# Nanobody interface review: an ArsR family transcriptional regulator

The target is an ArsR family transcriptional regulator from Pseudomonadota, possibly one domain of it.

Target sequence: MSETIRHIVRRAILELLADIGGRHNDAELKLLLQPMGHRVSGREIRADLQQLCDERLVALEAVGGYLIAEITEDGRDCAEGNLVAPGVYRHRVMR

Starting nanobody, numbered sequentially: QVQLQESGGGLVQAGGSLRLSCAASGSISSFRFLGWYRQAPGKQRELVAAIIGRRMTVYANSVKGRFTISRDNAANTVYLQMNSLKPEDTAVYYCNVKTKTGSGTVNDYWGQGTQVTVSS

Co-folded model of the target and the binder:
């Protein structure tokens, strides 16, 4: 499993949550990432969410076997390019 | 505040169709997530279909090809067309809209749910 691919997926998770808002569990996030071009396993997305939580970019709550994620203020800053975080891909954007 | 009211549920035979509507009390055009969830007895609420962004649609694998989500921004309404219904589709269906927070408050809006019962 490529570290770069995981960093790109973690960025995509942050960008998705910053765009749509709200609380979303790991199973639905797996589905929501597919039209963005990311197919991830259940183990992979749970690990990615935990990494994002460890960096305080998302808040996680375990409910009934699911992980419920909600983006934090730092997570939004990271998604918008205003914060650099370990394990999250940083890309350049031409404006 | 947005209030959501689902309608269109009911009892239907397997193989039949239903169309659910979710009428919003305010504009839905600015919301980036519009979704239908369902909850069967003894199960967790699950995402069935969503519109994310302007036009990108997502479906649970169990309903792909049978269900279609759509929106009418002028009517402030989200729809779920359900075809080829199966007994395992029996659940309470909930409309949900979510927004990205601009002020630090997460805005999740849920309807009260509408029962769909599919008899064999």
């Amino acid at each position: 499993m490529s570290e770069t691919i995981r960093h790109i997926v973690r960025r995509a998770i942050l960008e998705l949550l910053a765009d749509i808002g709200g609380r979303h569990n790991d199973a639905e996030l797996k589905l929501l990432l597919q039209p963005m071009g990311h197919r991830v396993s259940g183990r992979e997305i749970r690990a990615d969410l935990q990494q994002l939580c460890d960096e305080r970019l998302v808040a996680l709550e375990a409910v009934g076997g699911y992980l419920i994620a909600e983006i934090t203020e730092d997570g939004r800053d990271c998604a918008e390019g205003n914060l650099v975080a370990p394990g999250v891909y940083r890309h350049r954007v031409m404006r | 505040q947005v209030q959501l009211q689902e309608s269109g549920g009911g009892l239907v035979q397997a193989g039949g169709s239903l169309r659910l509507s979710c009428a919003a009390s305010g504009s839905i055009s600015s919301f980036r997530f519009l979704g239908w969830y369902r909850q069967a007895p003894g199960k967790q609420r699950e995402l069935v279909a969503a519109i994310i962004g302007r036009r990108m649609t997502v479906y649970a694998n169990s309903v792909k090809g049978r269900f279609t989500i759509s929106r009418d921004n002028a009517a402030n309404t989200v729809y779920l067309q359900m075809n080829s219904l199966k007994p395992e589709d029996t659940a309470v269906y909930y409309c949900n809209v979510k927004t990205k927070t601009g002020s630090g408050t997460v805005n999740d809006y849920w309807g009260q749910g509408t029962q769909v019962t599919v008899s064999s």

All structures and binding changes here are computed predictions, not laboratory measurements.

## The CDR loops around target Ile20

The first variant combines F33W, T99I and V106I. Binder Phe33 rests against target Ile20, His24 and Leu32, Thr99 grazes target residues 20–22, and Val106 meets target Glu70. Predicted affinity is lower than that of the starting design, which remains the incumbent. Trp33 keeps the same partners, Ile99 has no lasting contact, and Ile106 lies against target Gly21. Binder Arg32 and Leu47 lose touch with target Ile20 and Leu32, respectively, so the added bulk may disturb neighboring packing.

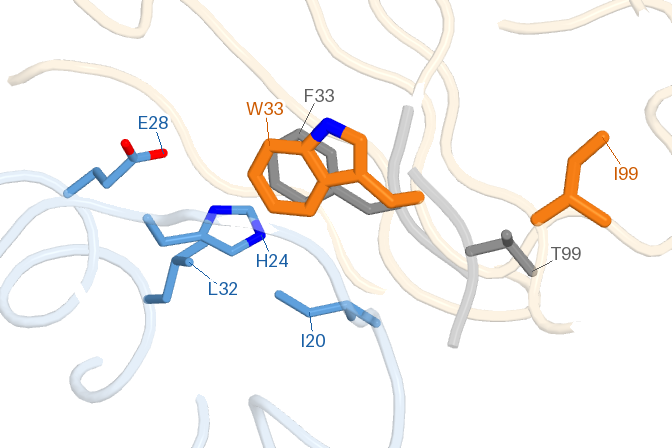
F33W and T99I near target Ile20, His24 and Leu32, with old side chains gray, new ones orange and target residues blue. Dashes in these pictures mark polar contacts in a single prediction; a bond that most other predictions lack is treated as absent in the text.

F33T and K98P replace the same ring and the binder lysine lying against target Gly22 and His24. The model expects binding to fall sharply and cannot place the variant reliably. Threonine offers less hydrophobic surface, and proline may distort the base of CDR3.

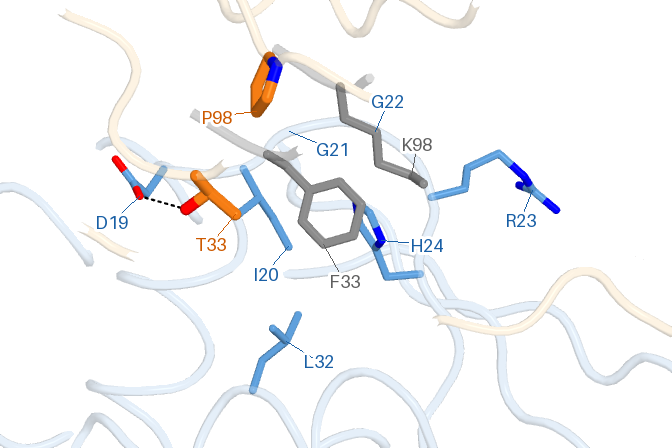
F33T and K98P near target Ile20, Gly22, His24 and Leu32.

I52L and D108H alter binder Ile52, which contacts target Ile20, and Asp108, which brushes target Gly22 and Arg23. The pair seems to hurt predicted binding badly. The pose shifts, with Leu52 meeting target Leu32 and His108 meeting target Gly21. Binder Arg32 stops packing against target Asp19 and Ile20, and Phe33 leaves target His24, so a loosened CDR1 may explain the loss.

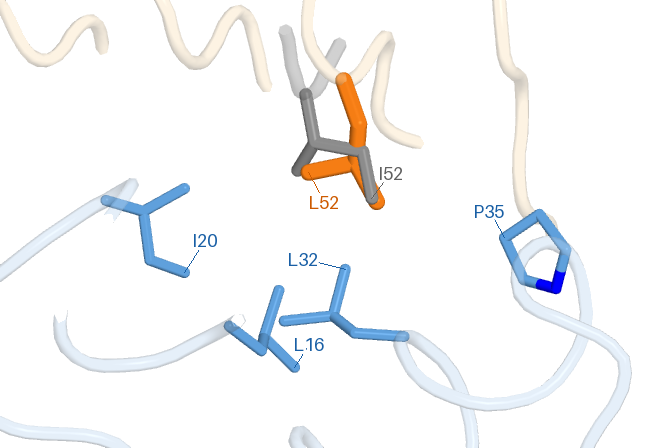
I52L near target Leu16, Ile20, Leu32 and Pro35.

F33I again replaces the binder's ring, while T101I changes a threonine skimming target Arg76. Following these swaps, the target is predicted to be bound far worse than by the incumbent. No dependable pose emerges. Isoleucine is hydrophobic, but its branch next to the backbone may fit poorly at 33.

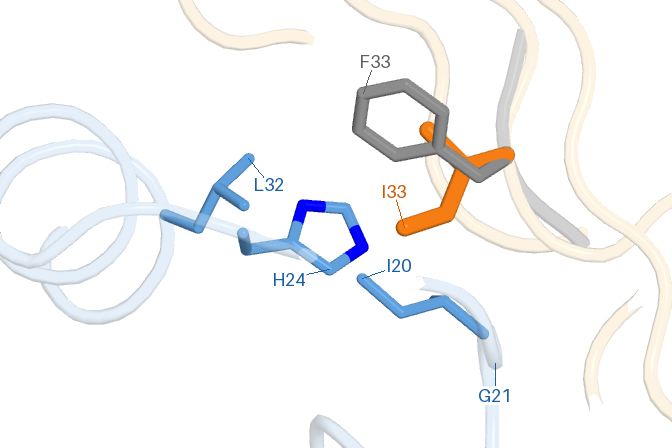
F33I laid onto the incumbent's pose, near target Ile20, His24 and Leu32.

R32F, F33E and T101E revisit those two positions and replace binder Arg32, which forms a salt bridge with target Asp19 and touches Ile20. The predicted outcome is a large loss of binding, with the placement uncertain. Phenylalanine cannot make the salt bridge, and glutamate at 33 would put a charge against a largely nonpolar patch.

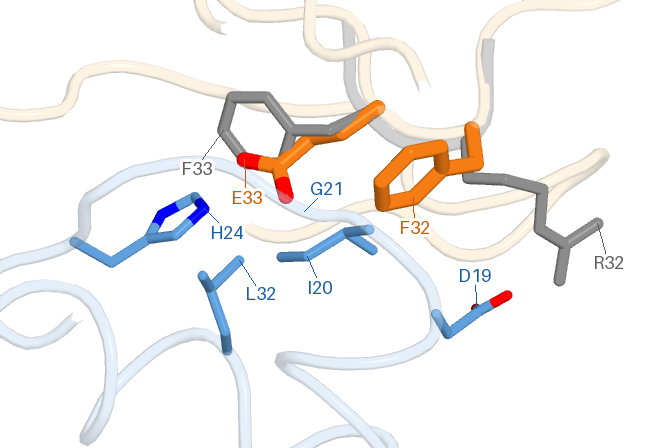
R32F and F33E laid onto the incumbent's pose, near target Asp19, Ile20 and Leu32.

## CDR2 and the target helix from Leu31 to Met36

I52K, M56I and Y59L change binder residues that respectively touch target Ile20, lean on Pro35 and graze Leu31. Modelled affinity is far lower than the incumbent's, and no pose is trustworthy. Burying a lysine beside target Ile20 is a plausible cause, though the swaps are not separated.

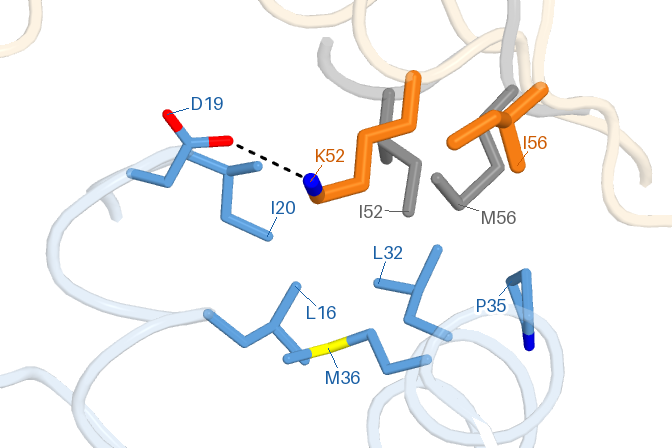
I52K and M56I near target Ile20, Leu32, Pro35 and Met36.

V58A shortens a binder valine touching target Leu31, Leu32 and Pro35, and K98M removes the charge beside target Gly22 and His24. The model expects binding to rise, and this variant becomes the incumbent. Ala58 keeps target Leu32 and Pro35, and Met98 keeps His24. Binder Met56 now reaches target Met36, Lys64 hydrogen-bonds to target Gln34, and Val106 meets target Gly21. The smaller alanine may let the helix settle closer, or methionine may suit the histidine ring better than lysine does.

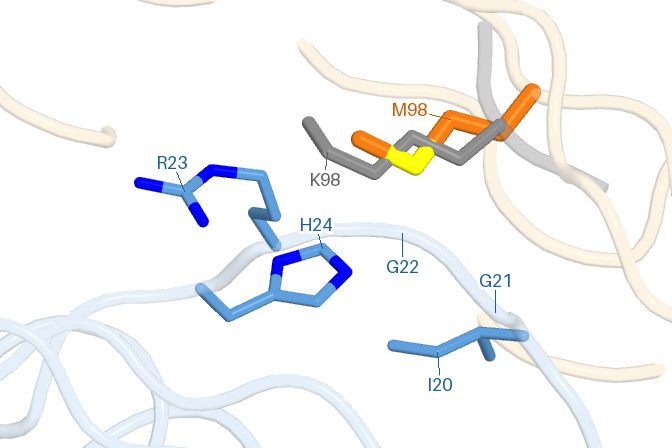
K98M near target Gly22, Arg23 and His24.

F33N, Y59P and G104S replace the binder's ring over target Ile20, the tyrosine near target Leu31 and a glycine just reaching target Arg76. Together they appear very damaging to predicted binding, and the model settles on no pose. Asparagine is polar for this patch, and proline could disrupt the strand following the CDR2 turn.

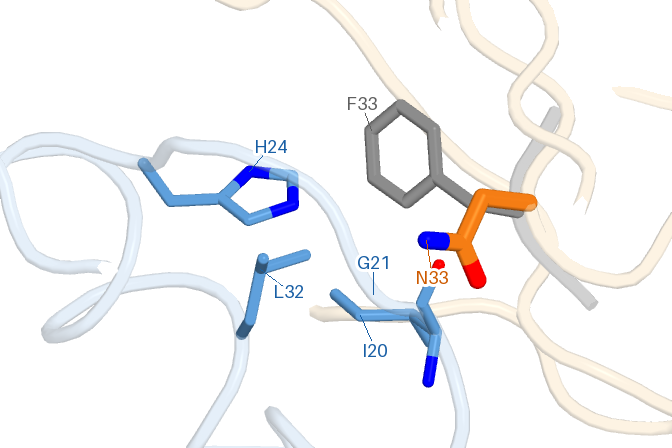
F33N laid onto the incumbent's pose, near target Ile20, His24 and Leu32.

I52F, A58N and G104F enlarge that glycine along with binder Ile52, now touching target Ile20 and Leu32, and Ala58, against target Leu32 and Pro35. The target is expected to be bound far more weakly than by the incumbent. The arrangement is unresolved, but crowding around target Leu32 is a reasonable guess.

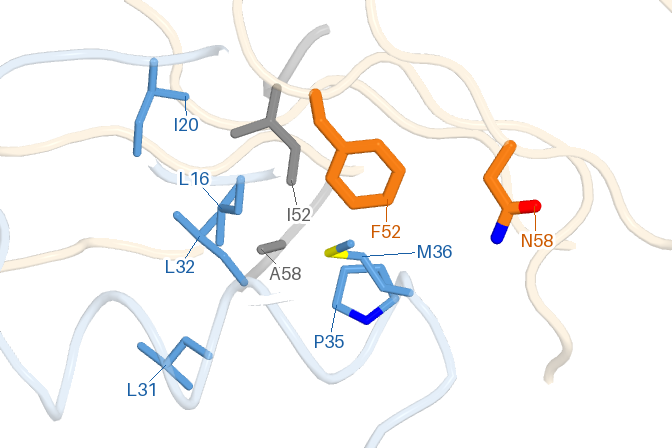
I52F and A58N near target Ile20, Leu32 and Pro35.

G53V, A58R and K100R change the same alanine, plus binder Gly53, which brushes target Asp19, and Lys100, lightly touching target Ala18 and Asp19. The computed result is a large loss of binding, without a credible pose. A long, charged arginine probably fits poorly in the alanine's hydrophobic site.

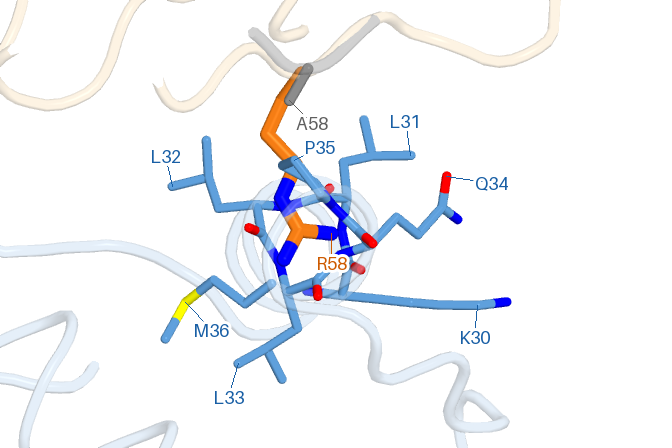
A58R laid onto the incumbent's pose, near target Leu31, Leu32 and Pro35.

## The region around target Asp19 and Arg76

T57L, T99G and G104H alter peripheral binder residues: Thr57 skims target Pro35, Thr99 has no consistent partner, and Gly104 grazes target Arg76. Predicted affinity is about the same, so the incumbent stays. Leu57 remains marginal and His104 finds no stable contact, while Gly99 forms a backbone-to-backbone hydrogen bond with target Ile20. That gain may be offset as binder Phe33, Ile52 and Val106 part from target His24, Ile20 and Gly21, respectively.

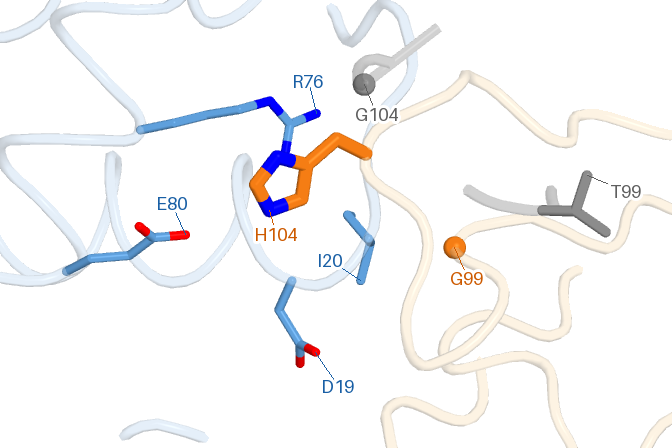
T99G and G104H near target Asp19, Ile20 and Arg76.

G53M, K100N and G104H start from the binder's light contacts with target Ala18, Asp19 and Arg76. The model expects stronger binding, and all three swaps enter the incumbent. Met53 lies against target Leu16, Asp19 and Met36, Asn100 hydrogen-bonds to the backbone of target Ala18, and His104 meets target Glu73, although binder Arg32 lets go of target Ile20. The flexible methionine plausibly fills unused space, while asparagine supplies a short polar link. His104 also appears in the preceding, neutral variant, so its value may depend on its neighbors.

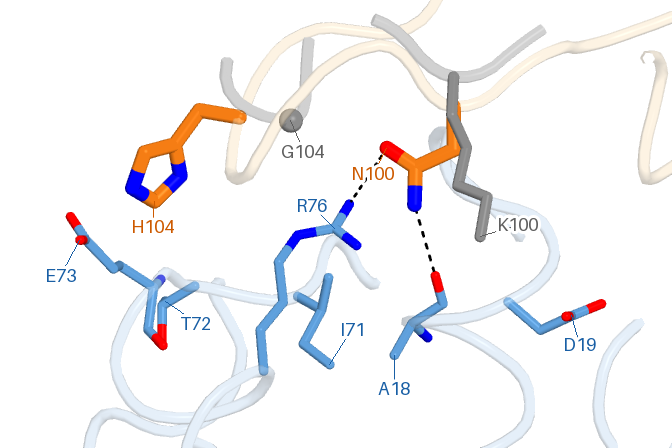
K100N and G104H near target Ala18, Asp19, Glu73 and Arg76.

## CDR1 and CDR2 around target Leu32 and Pro35

R32Y, F33Y and Y59F replace the binder's salt bridge to target Asp19, its ring against target Ile20, His24 and Leu32, and its tyrosine near target Leu31. The set seems to harm predicted binding severely, leaving the pose in doubt. As with R32F, losing the charge pair is a likely cost, and the hydroxyl at 33 may lack a partner.

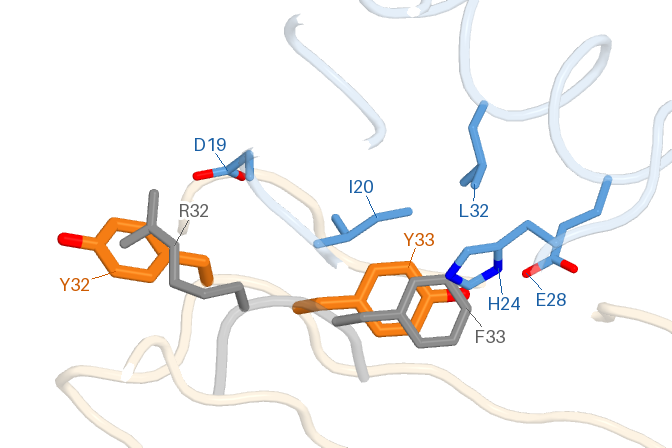
R32Y and F33Y near target Asp19, Ile20, His24 and Leu32.

F33V, A58V and H104Y change that ring, the binder alanine against target Leu32 and Pro35, and the histidine against target Glu73. The target is predicted to be held far less well than by the incumbent. The nanobody docks differently: both valines touch target Pro35, and Tyr104 hydrogen-bonds to target Asp26 and contacts Ala27 and Tyr66. These contacts apparently cannot replace the original arrangement. Valine at 58 is compatible with the starting pose, so it is unlikely to be the sole cause.

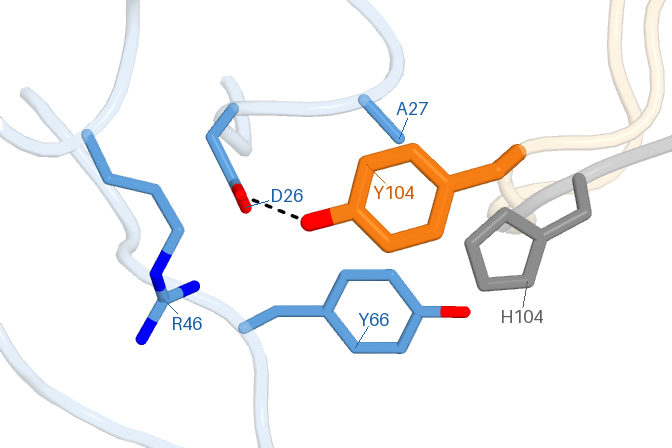
H104Y near target Asp26, Ala27 and Tyr66, with the old binder laid onto the new pose.

A58E and S103N replace the same alanine and a binder serine at the edge of target Glu73 and Arg76. The expected outcome is a large loss of binding, with no reliable placement. As with asparagine and arginine at 58, a larger polar group probably suits target Leu32 and Pro35 poorly.

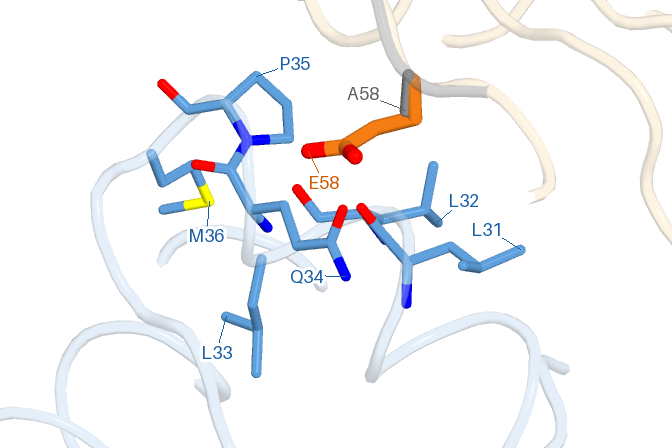
A58E laid onto the incumbent's pose, near target Leu31, Leu32 and Pro35.

F33L, R55D and M56L change binder Phe33, still against target Ile20, His24 and Leu32, Arg55, which has no regular partner, and Met56, against target Pro35 and Met36. Predicted affinity is higher, making this variant the incumbent. Leu33 touches only target Ile20, Asp55 stays unengaged, and Leu56 keeps both partners, while binder Leu47 gains target Leu31. Leucine may preserve hydrophobic cover at 33 without the near-backbone branching of isoleucine or valine, but the contacts do not clearly explain the gain.

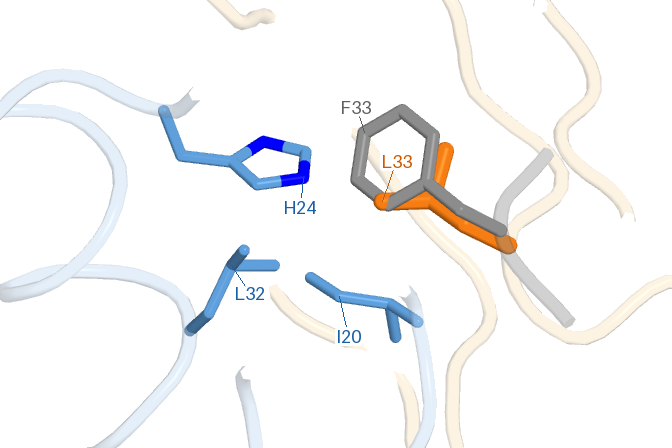
F33L near target Ile20, His24 and Leu32.

## The whole interface

The best design carries F33L, G53M, R55D, M56L, V58A, K98M, K100N and G104H. Its modelled interface is confident, and it is predicted to bind far better than the start.

Final sequence: QVQLQESGGGLVQAGGSLRLSCAASGSISSFRLLGWYRQAPGKQRELVAAIIMRDLTAYANSVKGRFTISRDNAANTVYLQMNSLKPEDTAVYYCNVMTNTGSHTVNDYWGQGTQVTVSS

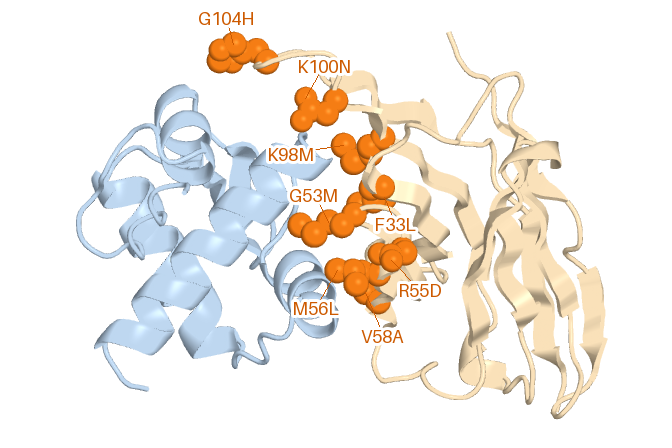
The final complex, with the target pale blue, the binder pale orange and the changed side chains as orange spheres.

No swap is tested alone, so preferences at single positions are inferences. The predictions favor hydrophobic cover over target Leu16, Ile20, Leu31, Leu32, Pro35 and Met36. Binder Leu33, Leu47, Ile52, Met53, Leu56 and a small Ala58 provide it, with Met98 against target His24.

Around that patch, they favor matched polar partners: binder Arg32 for target Asp19, Tyr37 for Glu28, Lys64 for Gln34, Asn100 for the Ala18 and Asp19 backbone, and His104 for Glu73.

They disfavor variants with aromatics replacing binder Arg32, charged or polar groups at 33, 52 or 58, or prolines at 59 or 98. Shape also appears to matter: leucine or phenylalanine is favored at 33 over isoleucine, valine or the larger aromatics, and isoleucine at 52 over leucine or phenylalanine.